# Substitutions in a minibinder against a Flavobacterium thioredoxin-like protein

A loop phenylalanine, the second of two in a row, marks the binding site on this thioredoxin-like protein from Flavobacterium. Beside it lies a helix bearing leucines, a valine and glutamates. The binder is a 68-residue minibinder that meets this surface with its second and third helices. All structures and effects described here come from computation, and none has been checked by experiment.

Target sequence: MKTTAIVVLMLFAGSAFGQWQSDLKAAIKEASATDKKVLLYFTGGEDCENCIQLQQQVLETTEFLAYAREHFVLVRQDFLSKENLEENLLIVEKYNKDGFFPLVVIIGGNAKRIGQIGVYQNETPGQYIDKLRALAH

Starting binder sequence: DEFLSEEEIEELREEMEEIKEEYVKEGGKPWDFFRAARIRFRGVSSRTFFRVAFPLYAEFIKIKEEQQ

Modelled complex:
């Protein structure tokens, strides 16, 4: 039942869901303008089993996306994009200093890190949302 | 912000490439190479580590894609 069509959005290849974007600077500006925070997700890609589990069991679910729509601008960081290599290095240096994946970072409108969640521990969408709610207030 | 010299960066790249080649030769996954490198070189700043590691990881992924 998992398809990008679930949200009645136009289908794009893979990671281009309507809510997930790749431009962190634009996302921070949008979050500030709409009184939201940024949820920055660092993925290790398709070989990162824990990343795939987080994506499939939480980040791509209808329950998570409904909650996130109200509270976050969602950014997915793909550090393997060679068109954005230098920008990706700067983003990783600032928000993922330890270089571990997956990492979910909550960023305020002033670009400051508010909190983060590391390794996925098989939480349900509701449990994961509770962790985010506790970090973001 | 402290930078390694160009020679130190090249030594790091060569050492990390040797590790990558071991994983390629044994049919290992790009991600396992990347995790091993992160642990082995955790004393290196994140900026320097990723500057060296990202190209090698991308190269390994490309190798796996060509082999299927």
């Amino acid at each position: 039942m998992k398809t990008t069509a679930i949200v009645v959005l136009m289908l794009f290849a893979g990671s281009a869901f309507g809510q997930w974007q790749s431009d962190l600077k634009a996302a921070i500006k949008e979050a500030s303008a709409t009184d939201k925070k940024v949820l920055l997700y660092f993925t290790g890609g398709e070989d990162c089993e824990n990343c795939i589990q987080l994506q499939q069991q939480v980040l791509e679910t209808t329950e998570f996306l409904a909650y996130a729509r109200e509270h976050f601008v969602l950014v997915r960081q793909d550090f393997l994009s060679k068109e954005n290599l230098e920008e990706n290095l700067l983003i990783v240096e600032k928000y993922n200093k330890d270089g571990f994946f997956p990492l979910v970072v909550i960023i305020g409108g002033n670009a400051k890190r508010i909190g983060q969640i590391g390794v996925y521990q098989n939480e349900t969408p509701g449990q994961y949302i509770d962790k985010l709610r506790a970090l973001a207030h | 912000d402290e930078f390694l010299s160009e020679e130190e960066i090249e030594e790091l790249r060569e050492e990390m490439e040797e590790i990558k080649e071991e994983y390629v030769k044994e049919g290992g996954k790009p991600w396992d190479f990347f995790r091993a490198a992160r642990i082995r070189f955790r004393g290196v700043s994140s900026r320097t580590f990723f500057r060296v590691a990202f190209p090698l990881y991308a190269e390994f992924i490309k190798i796996k894609e060509e082999q299927q």

At the start, W31 and F34 in binder helix 2 both contact target F101, while R38 hydrogen-bonds to the backbone of target D98. Binder helix 3 lays F50, F54 and Y57 across a hydrophobic stretch that includes target F79, L80, L85, L89 and V92. Each mutant is built on, and compared with, the best design so far, called the working design.

## D to Y at position 1, F to R at position 50 and R to Q at position 51

This mutant is predicted to be strongly deleterious and cannot be placed reliably on the target. Binder D1 has no stable contact to lose, but F50 rests on target V92, G99 and F101, and R51 forms a salt bridge with target E86. Putting a charge into a nonpolar patch and removing an ion pair could both contribute.

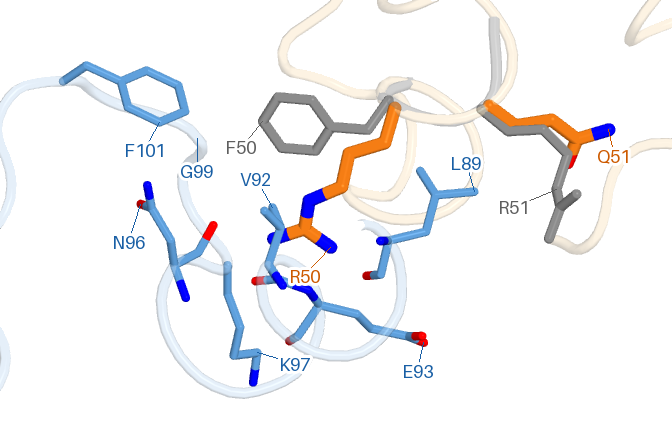
F to R at position 50 and R to Q at position 51, overlaid on the earlier pose near target L89, V92 and F101, with old side chains gray, new ones orange and target residues blue. These views use one predicted model apiece and draw its polar contacts as dashes; only those that persist from model to model count as bonds in the text.

## F to Y at positions 50 and 54

The pair is expected to hurt, and the pose becomes uncertain. Both original rings in helix 3 lie on nonpolar surface, with binder F54 against target F79, L85 and L89. One or both added hydroxyls may be buried without a hydrogen-bond partner.

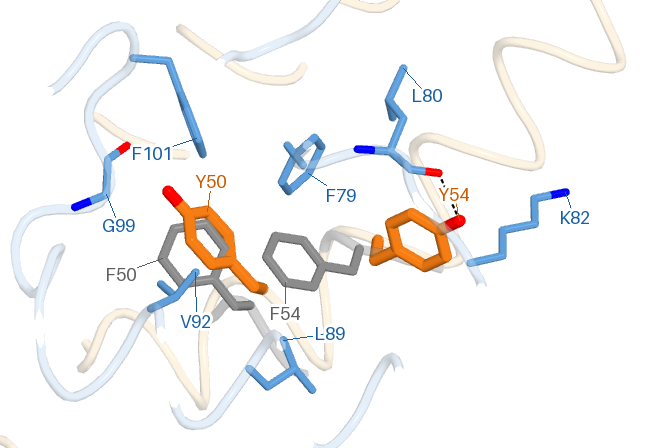
F to Y at positions 50 and 54, with target F79, L89, V92 and F101.

## F to E at position 3, S to I at position 46 and F to L at position 50

These substitutions are predicted to improve binding, and all three enter the working design. Binder position 3, in a loop, makes no lasting contact either way. In helix 3, I46 gives up the serine's hydrogen bond to the target K97 backbone and packs against V92, E93, K97 and G99. Binder L50 keeps target V92 but exchanges G99 and F101 for F79 and L89, and binder Y57 gains a hydrogen bond to target D47. The two aliphatic side chains may fit this surface better, although neither is tested alone.

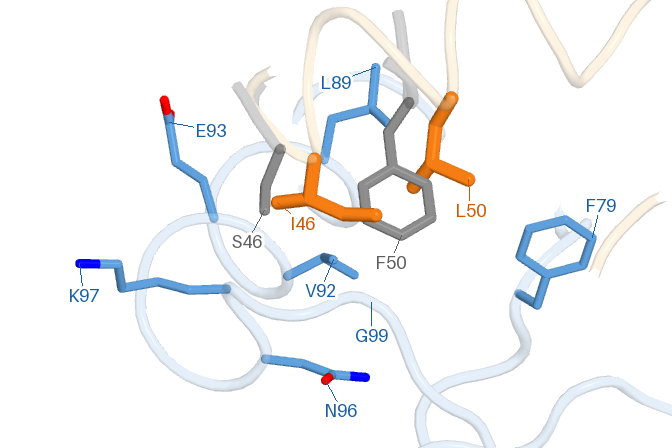
S to I at position 46 and F to L at position 50, with target F79, L89, V92 and K97.

## R to Y at position 47

The substitution is predicted to be neutral and is not adopted. Binder R47, in helix 3, forms salt bridges with target E86 and E93. Tyrosine instead hydrogen-bonds to E86 and lies against E86, L89, L90 and E93, so broader packing may offset the lost charge.

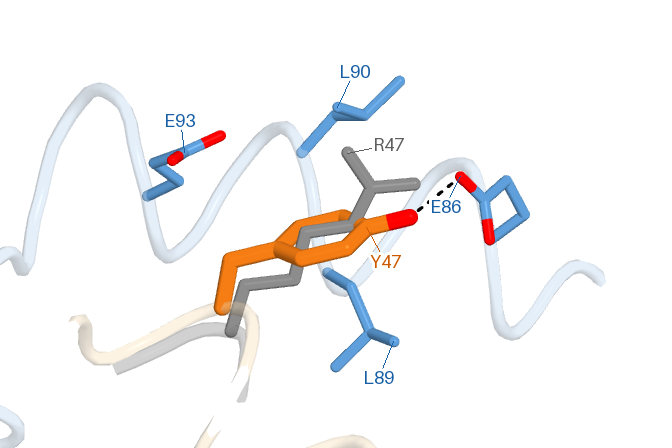
R to Y at position 47, with target E86, L89, L90 and E93.

## R to D at position 38

Aspartate here is predicted to be harmful and leaves no dependable pose. Binder R38 reaches from helix 2 to hydrogen-bond with the backbone of target K97 and D98. Aspartate is much shorter, cannot donate those bonds and may be repelled by D98.

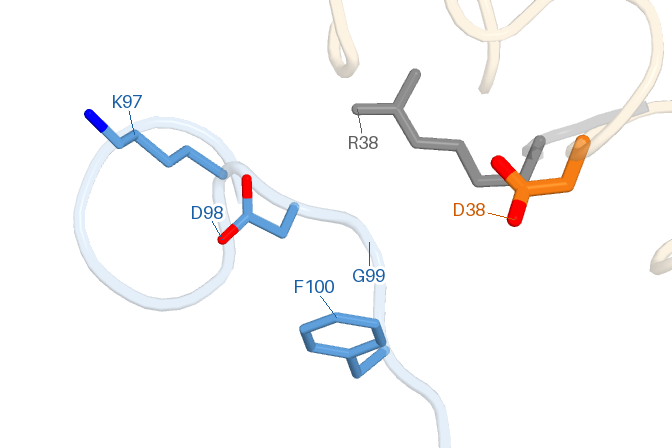
R to D at position 38, with target K97, D98 and F100.

## W to R at position 31, F to Y at position 34 and I to F at position 39

This helix 2 mutant is predicted to impair binding severely, and its placement is unresolved. In the working design, W31 covers target G44, D47, C48 and F101, F34 meets F79 and F101, and I39 meets F100. Trading the broad indole for a flexible, charged chain is a plausible cause, but the three effects cannot be separated.

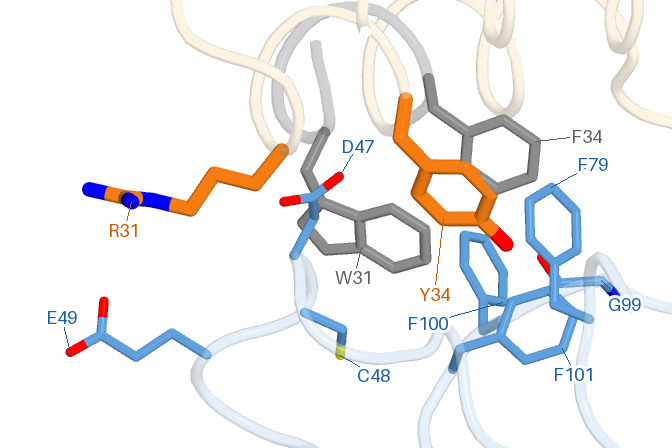
W to R at position 31 and F to Y at position 34, overlaid on the earlier pose near target D47, C48, F79 and F101.

## R to E at position 47 and Y to S at position 57

Together these are expected to hurt greatly, with no reliable pose remaining. Glutamate puts a negative charge where the binder faces target E86 and E93. Serine removes the ring that contacts target L80 and hydrogen-bonds to D47. Either change could account for the loss.

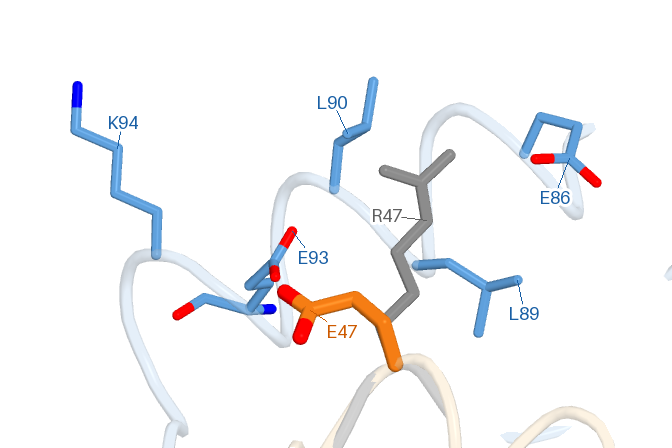
R to E at position 47, overlaid on the earlier pose near target E86 and E93.

## R to S at position 47

Serine is predicted to be harmless but offers no gain, so R47 stays. The salt bridges disappear, leaving contact with target E93 and a hydrogen bond to it from the binder backbone. With tyrosine also tolerated, these ion pairs appear dispensable, perhaps because they are exposed to water.

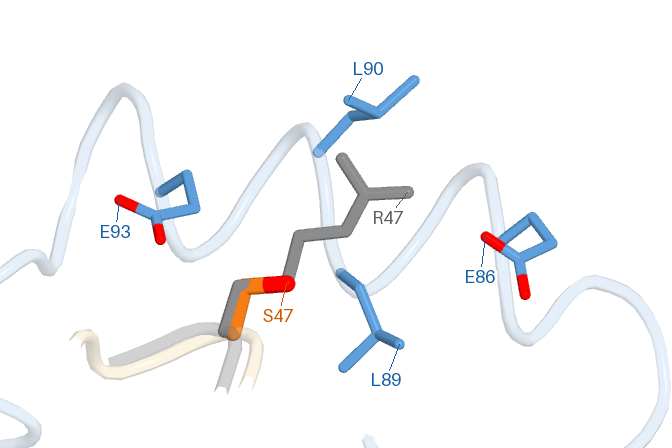
R to S at position 47, with target E86 and E93.

## W to Y at position 31

This single substitution is predicted to be beneficial and joins the working design. Binder Y31 retains the tryptophan's contacts with target G44, D47, C48 and F101, reaches L80 and adds a hydrogen bond to the F101 backbone. Binder F34 also gains target L80, while binder Y57 loses its bond to D47. The advantage probably comes from combining aromatic packing with a well-placed hydroxyl.

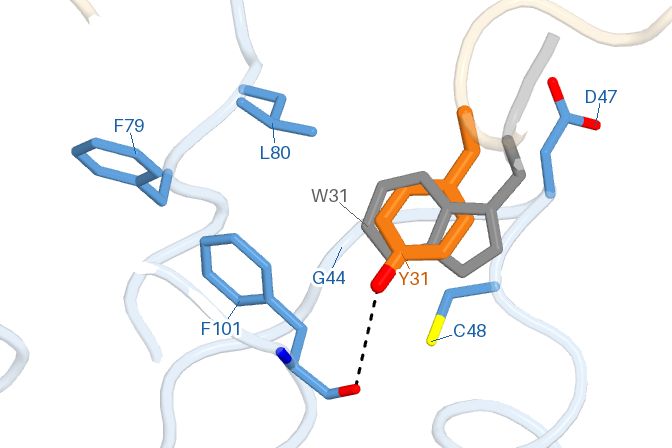
W to Y at position 31, with target D47, C48, L80 and F101.

## K to R at position 29 and R to G at position 38

The combination is predicted to be highly deleterious and yields no trustworthy pose. Binder K29, in a loop, touches target D47 and pairs with E49, and arginine preserves its charge. Glycine is the likelier problem: it removes the side chain that bonds to the target K97 and D98 backbone and rests on F100, and it may destabilize helix 2.

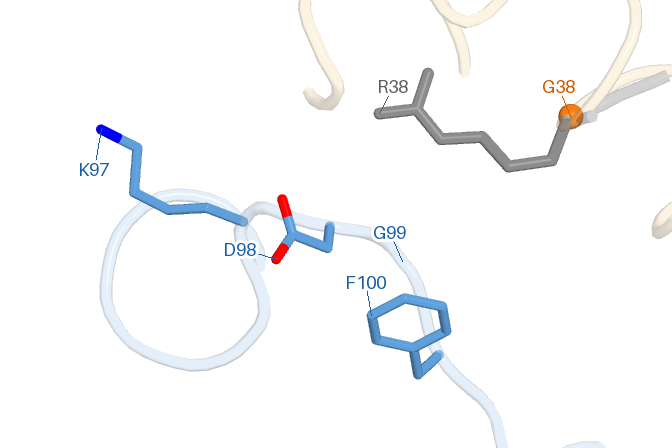
R to G at position 38, with target K97, D98 and F100.

## A to E at position 58

Glutamate is predicted to be neutral, and the alanine is kept. Binder A58, in helix 3, makes no stable target contact, and E58 only grazes target K82. The opposite charges seem too loosely paired to matter.

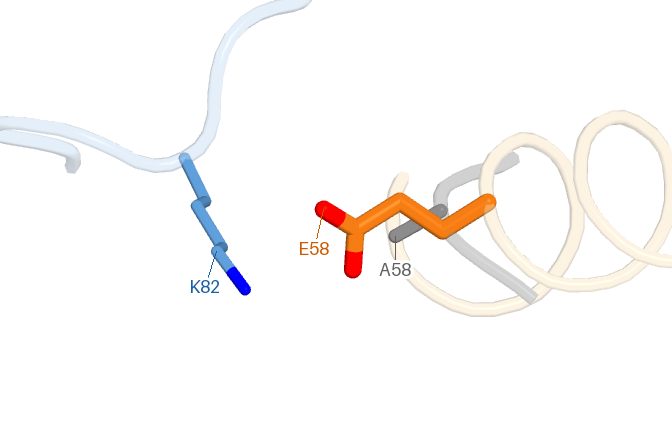
A to E at position 58, with target K82.

## A to I at position 53

The larger side chain is expected to hurt. Neither residue holds a contact with the target, yet binder Y31 loses target G44 and binder F34 loses L80. The effect looks indirect, possibly because added bulk in helix 3 shifts helix 2.

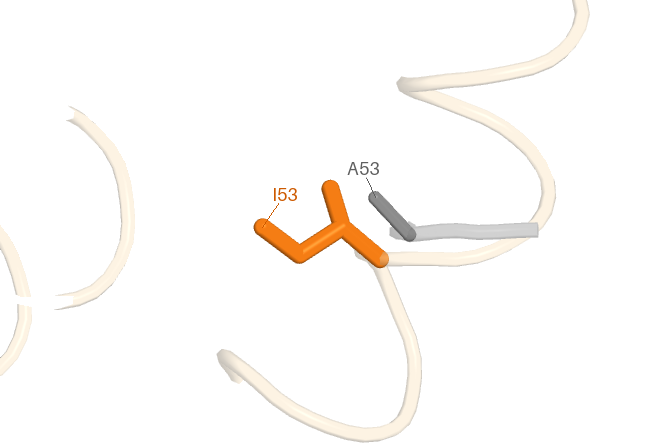
A to I at position 53, with no target residue near enough to be drawn.

## Y to W at position 31 and Y to F at position 57

This mutant is predicted to be very harmful. Binder W31 gains target F79 but loses L80 and the bond to the F101 backbone, while F57 keeps the tyrosine's contact with L80. Binder F34 also loses L80, and R38 and I39 come off target F100. Reversing the earlier gain at position 31 probably explains part of the effect, and the share due to F57 is unknown.

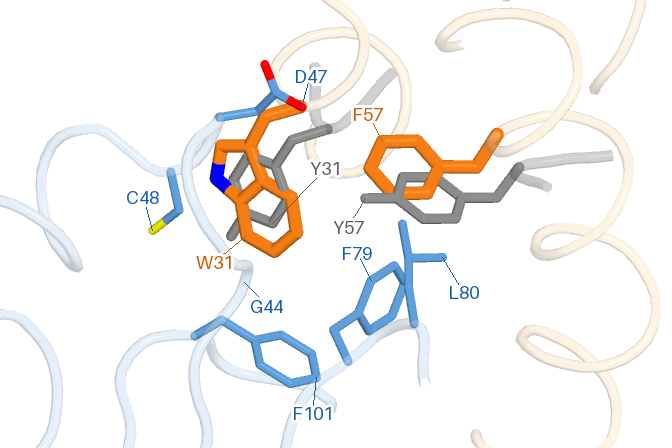
Y to W at position 31 and Y to F at position 57, with target F79, L80 and F101.

## I to W at position 39

Tryptophan is predicted to impair binding. Both side chains reach from helix 2 to target F100, so the larger one finds no new partner, and the contacts do not explain the decline.

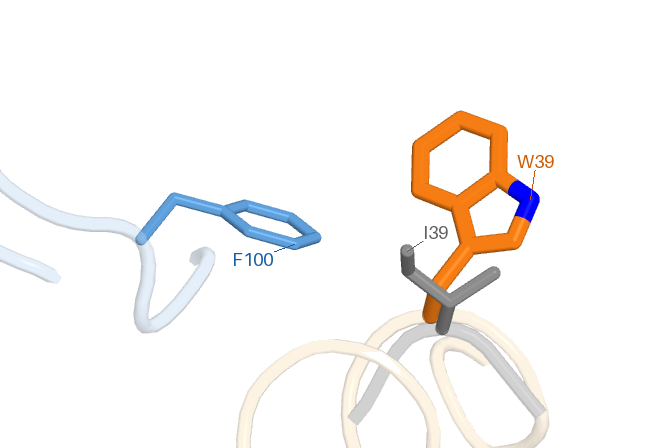
I to W at position 39, with target F100.

## Y to Q at position 31 and F to I at position 54

A large deleterious effect is predicted for this pair. Binder Q31 keeps only target D47, losing the rest of the ring's packing and its backbone hydrogen bond. Binder I54 contacts target F79 in place of L80 and L85, and binder R47 gains L89. Binder F34 leaves L80, and R38 and I39 leave F100, suggesting that helix 2 sits less firmly without a ring at position 31.

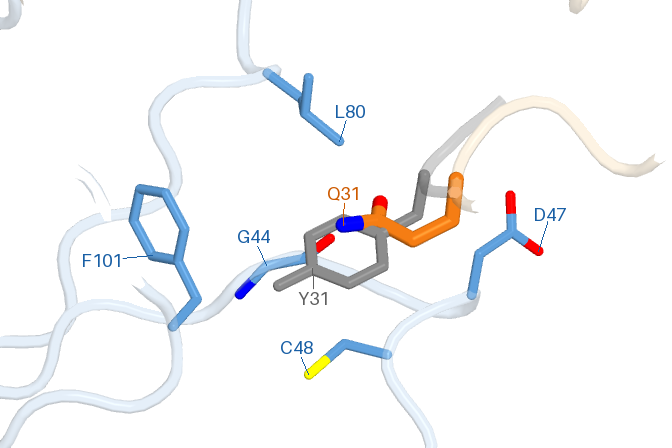
Y to Q at position 31, with target D47, C48 and F101.

## F to Y at position 34 and F to I at position 54

These substitutions are expected to help, and both pass into the working design. Binder Y34 trades target L80 for F79 and F101 and hydrogen-bonds to the G99 backbone. Binder I54 again moves from L80 and L85 to F79. Elsewhere in the binder, Y57 gains target F79, R47 gains L89 and Y31 loses G44.

The new backbone bond and the clustering around F79 could both contribute. Each substitution appeared earlier in an unfavorable mutant that also removed the ring at position 31, which points toward that removal as a cause of those losses.

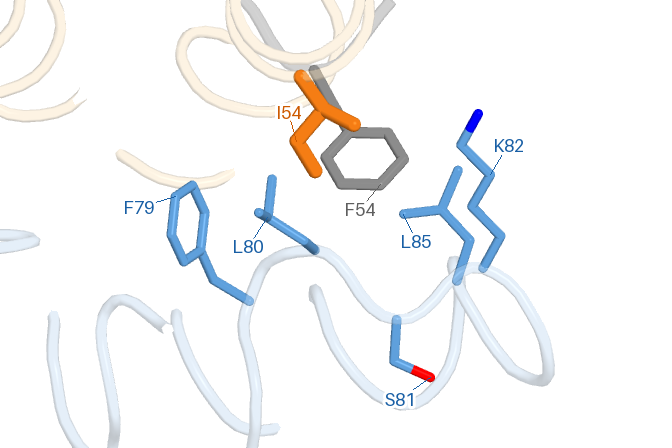
F to I at position 54, with target F79, L80 and L85.

## I to K at position 39 and A to E at position 58

The mutant is predicted to be deleterious and adopts a different pose. Binder K39 loses the isoleucine's contact with target F100, while E58 just brushes L85. Because E58 alone was neutral in an earlier working design, the lysine is the more likely cause.

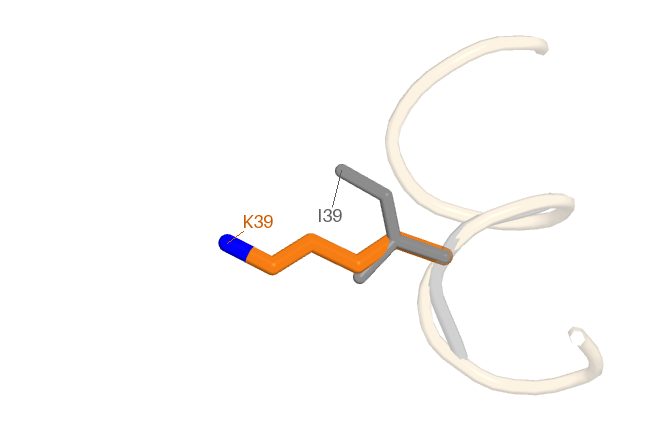
I to K at position 39, with the old binder overlaid on the new pose and no target residue near enough to be drawn.

## R to K at position 38, I to L at position 39 and I to L at position 54

Although chemically conservative, this set is expected to hurt substantially. Binder K38 keeps the bond to the target D98 backbone but loses K97 and F100, and L39 also leaves F100. Binder L54 adds target L80 to F79, while R47 loses L89. The weakened hold on the K97 to F100 loop suggests that side-chain shape matters here as well as charge or hydrophobicity.

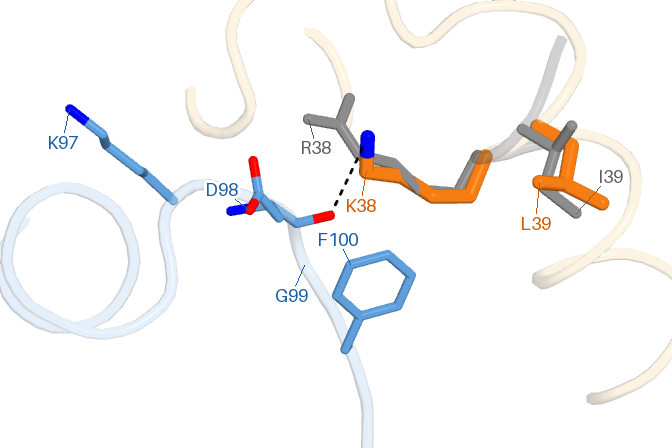
R to K at position 38 and I to L at position 39, with target K97, D98 and F100.

## R to K at position 35, L to I at position 50 and I to V at position 54

These changes are predicted to be harmful and are not retained. In helix 2, K35 loses the arginine's contact with target F100. In helix 3, I50 keeps target L89 but loses F79 and V92, and V54 moves from F79 to L80 and K82. Reduced coverage of the two phenylalanines is a reasonable explanation, although no substitution is isolated.

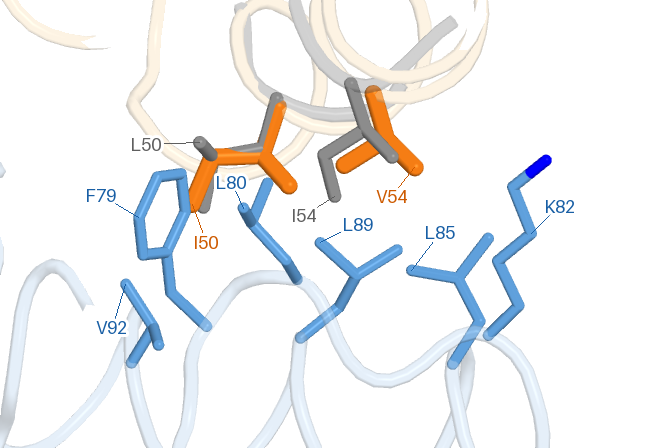
L to I at position 50 and I to V at position 54, with target F79, L80, L89 and V92.

## The final design

The best design overall carries E3, Y31, Y34, I46, L50 and I54. It is predicted to bind far better than the starting design, and its modelled interface is confident.

Final binder sequence: DEELSEEEIEELREEMEEIKEEYVKEGGKPYDFYRAARIRFRGVSIRTFLRVAIPLYAEFIKIKEEQQ

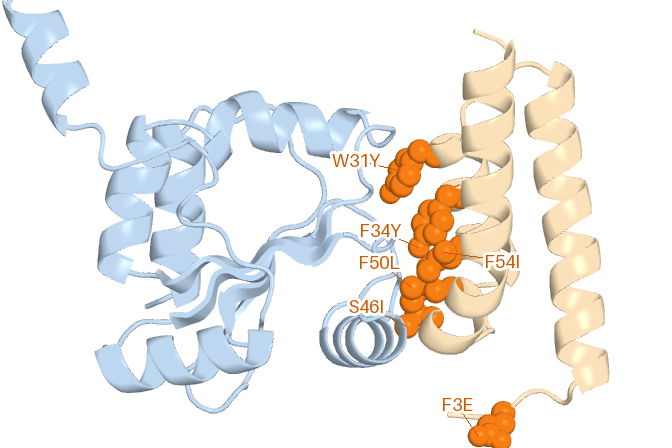
The final complex, with the target pale blue, the binder pale orange and side chains that differ from the start as orange spheres.

## What the target wants from a binder

The predictions favor tyrosines at binder positions 31 and 34, which pack against target F101 and hydrogen-bond to the backbone of F101 and G99, respectively. Only the gain at position 31 is isolated. They also favor R38, which bonds to the target K97 and D98 backbone, and I39, which joins binder R35, R38 and R42 around target F100.

On helix 3, the favored pattern is aliphatic: I46 against target V92 and its neighbors, L50 across F79, L89 and V92, and I54 on F79. Binder Y57 covers target F79 and L80, and R51 pairs with E86. Position 47 accepts arginine, tyrosine or serine, and position 58 accepts alanine or glutamate.

The predictions argue against aspartate at position 38, tryptophan at 39 and isoleucine at 53. On the weaker evidence of combined substitutions, they also discourage losing the ring at 31 or 57, shortening R38, placing a charge at 39 or 50, and setting an acid at 47 opposite the target's glutamates.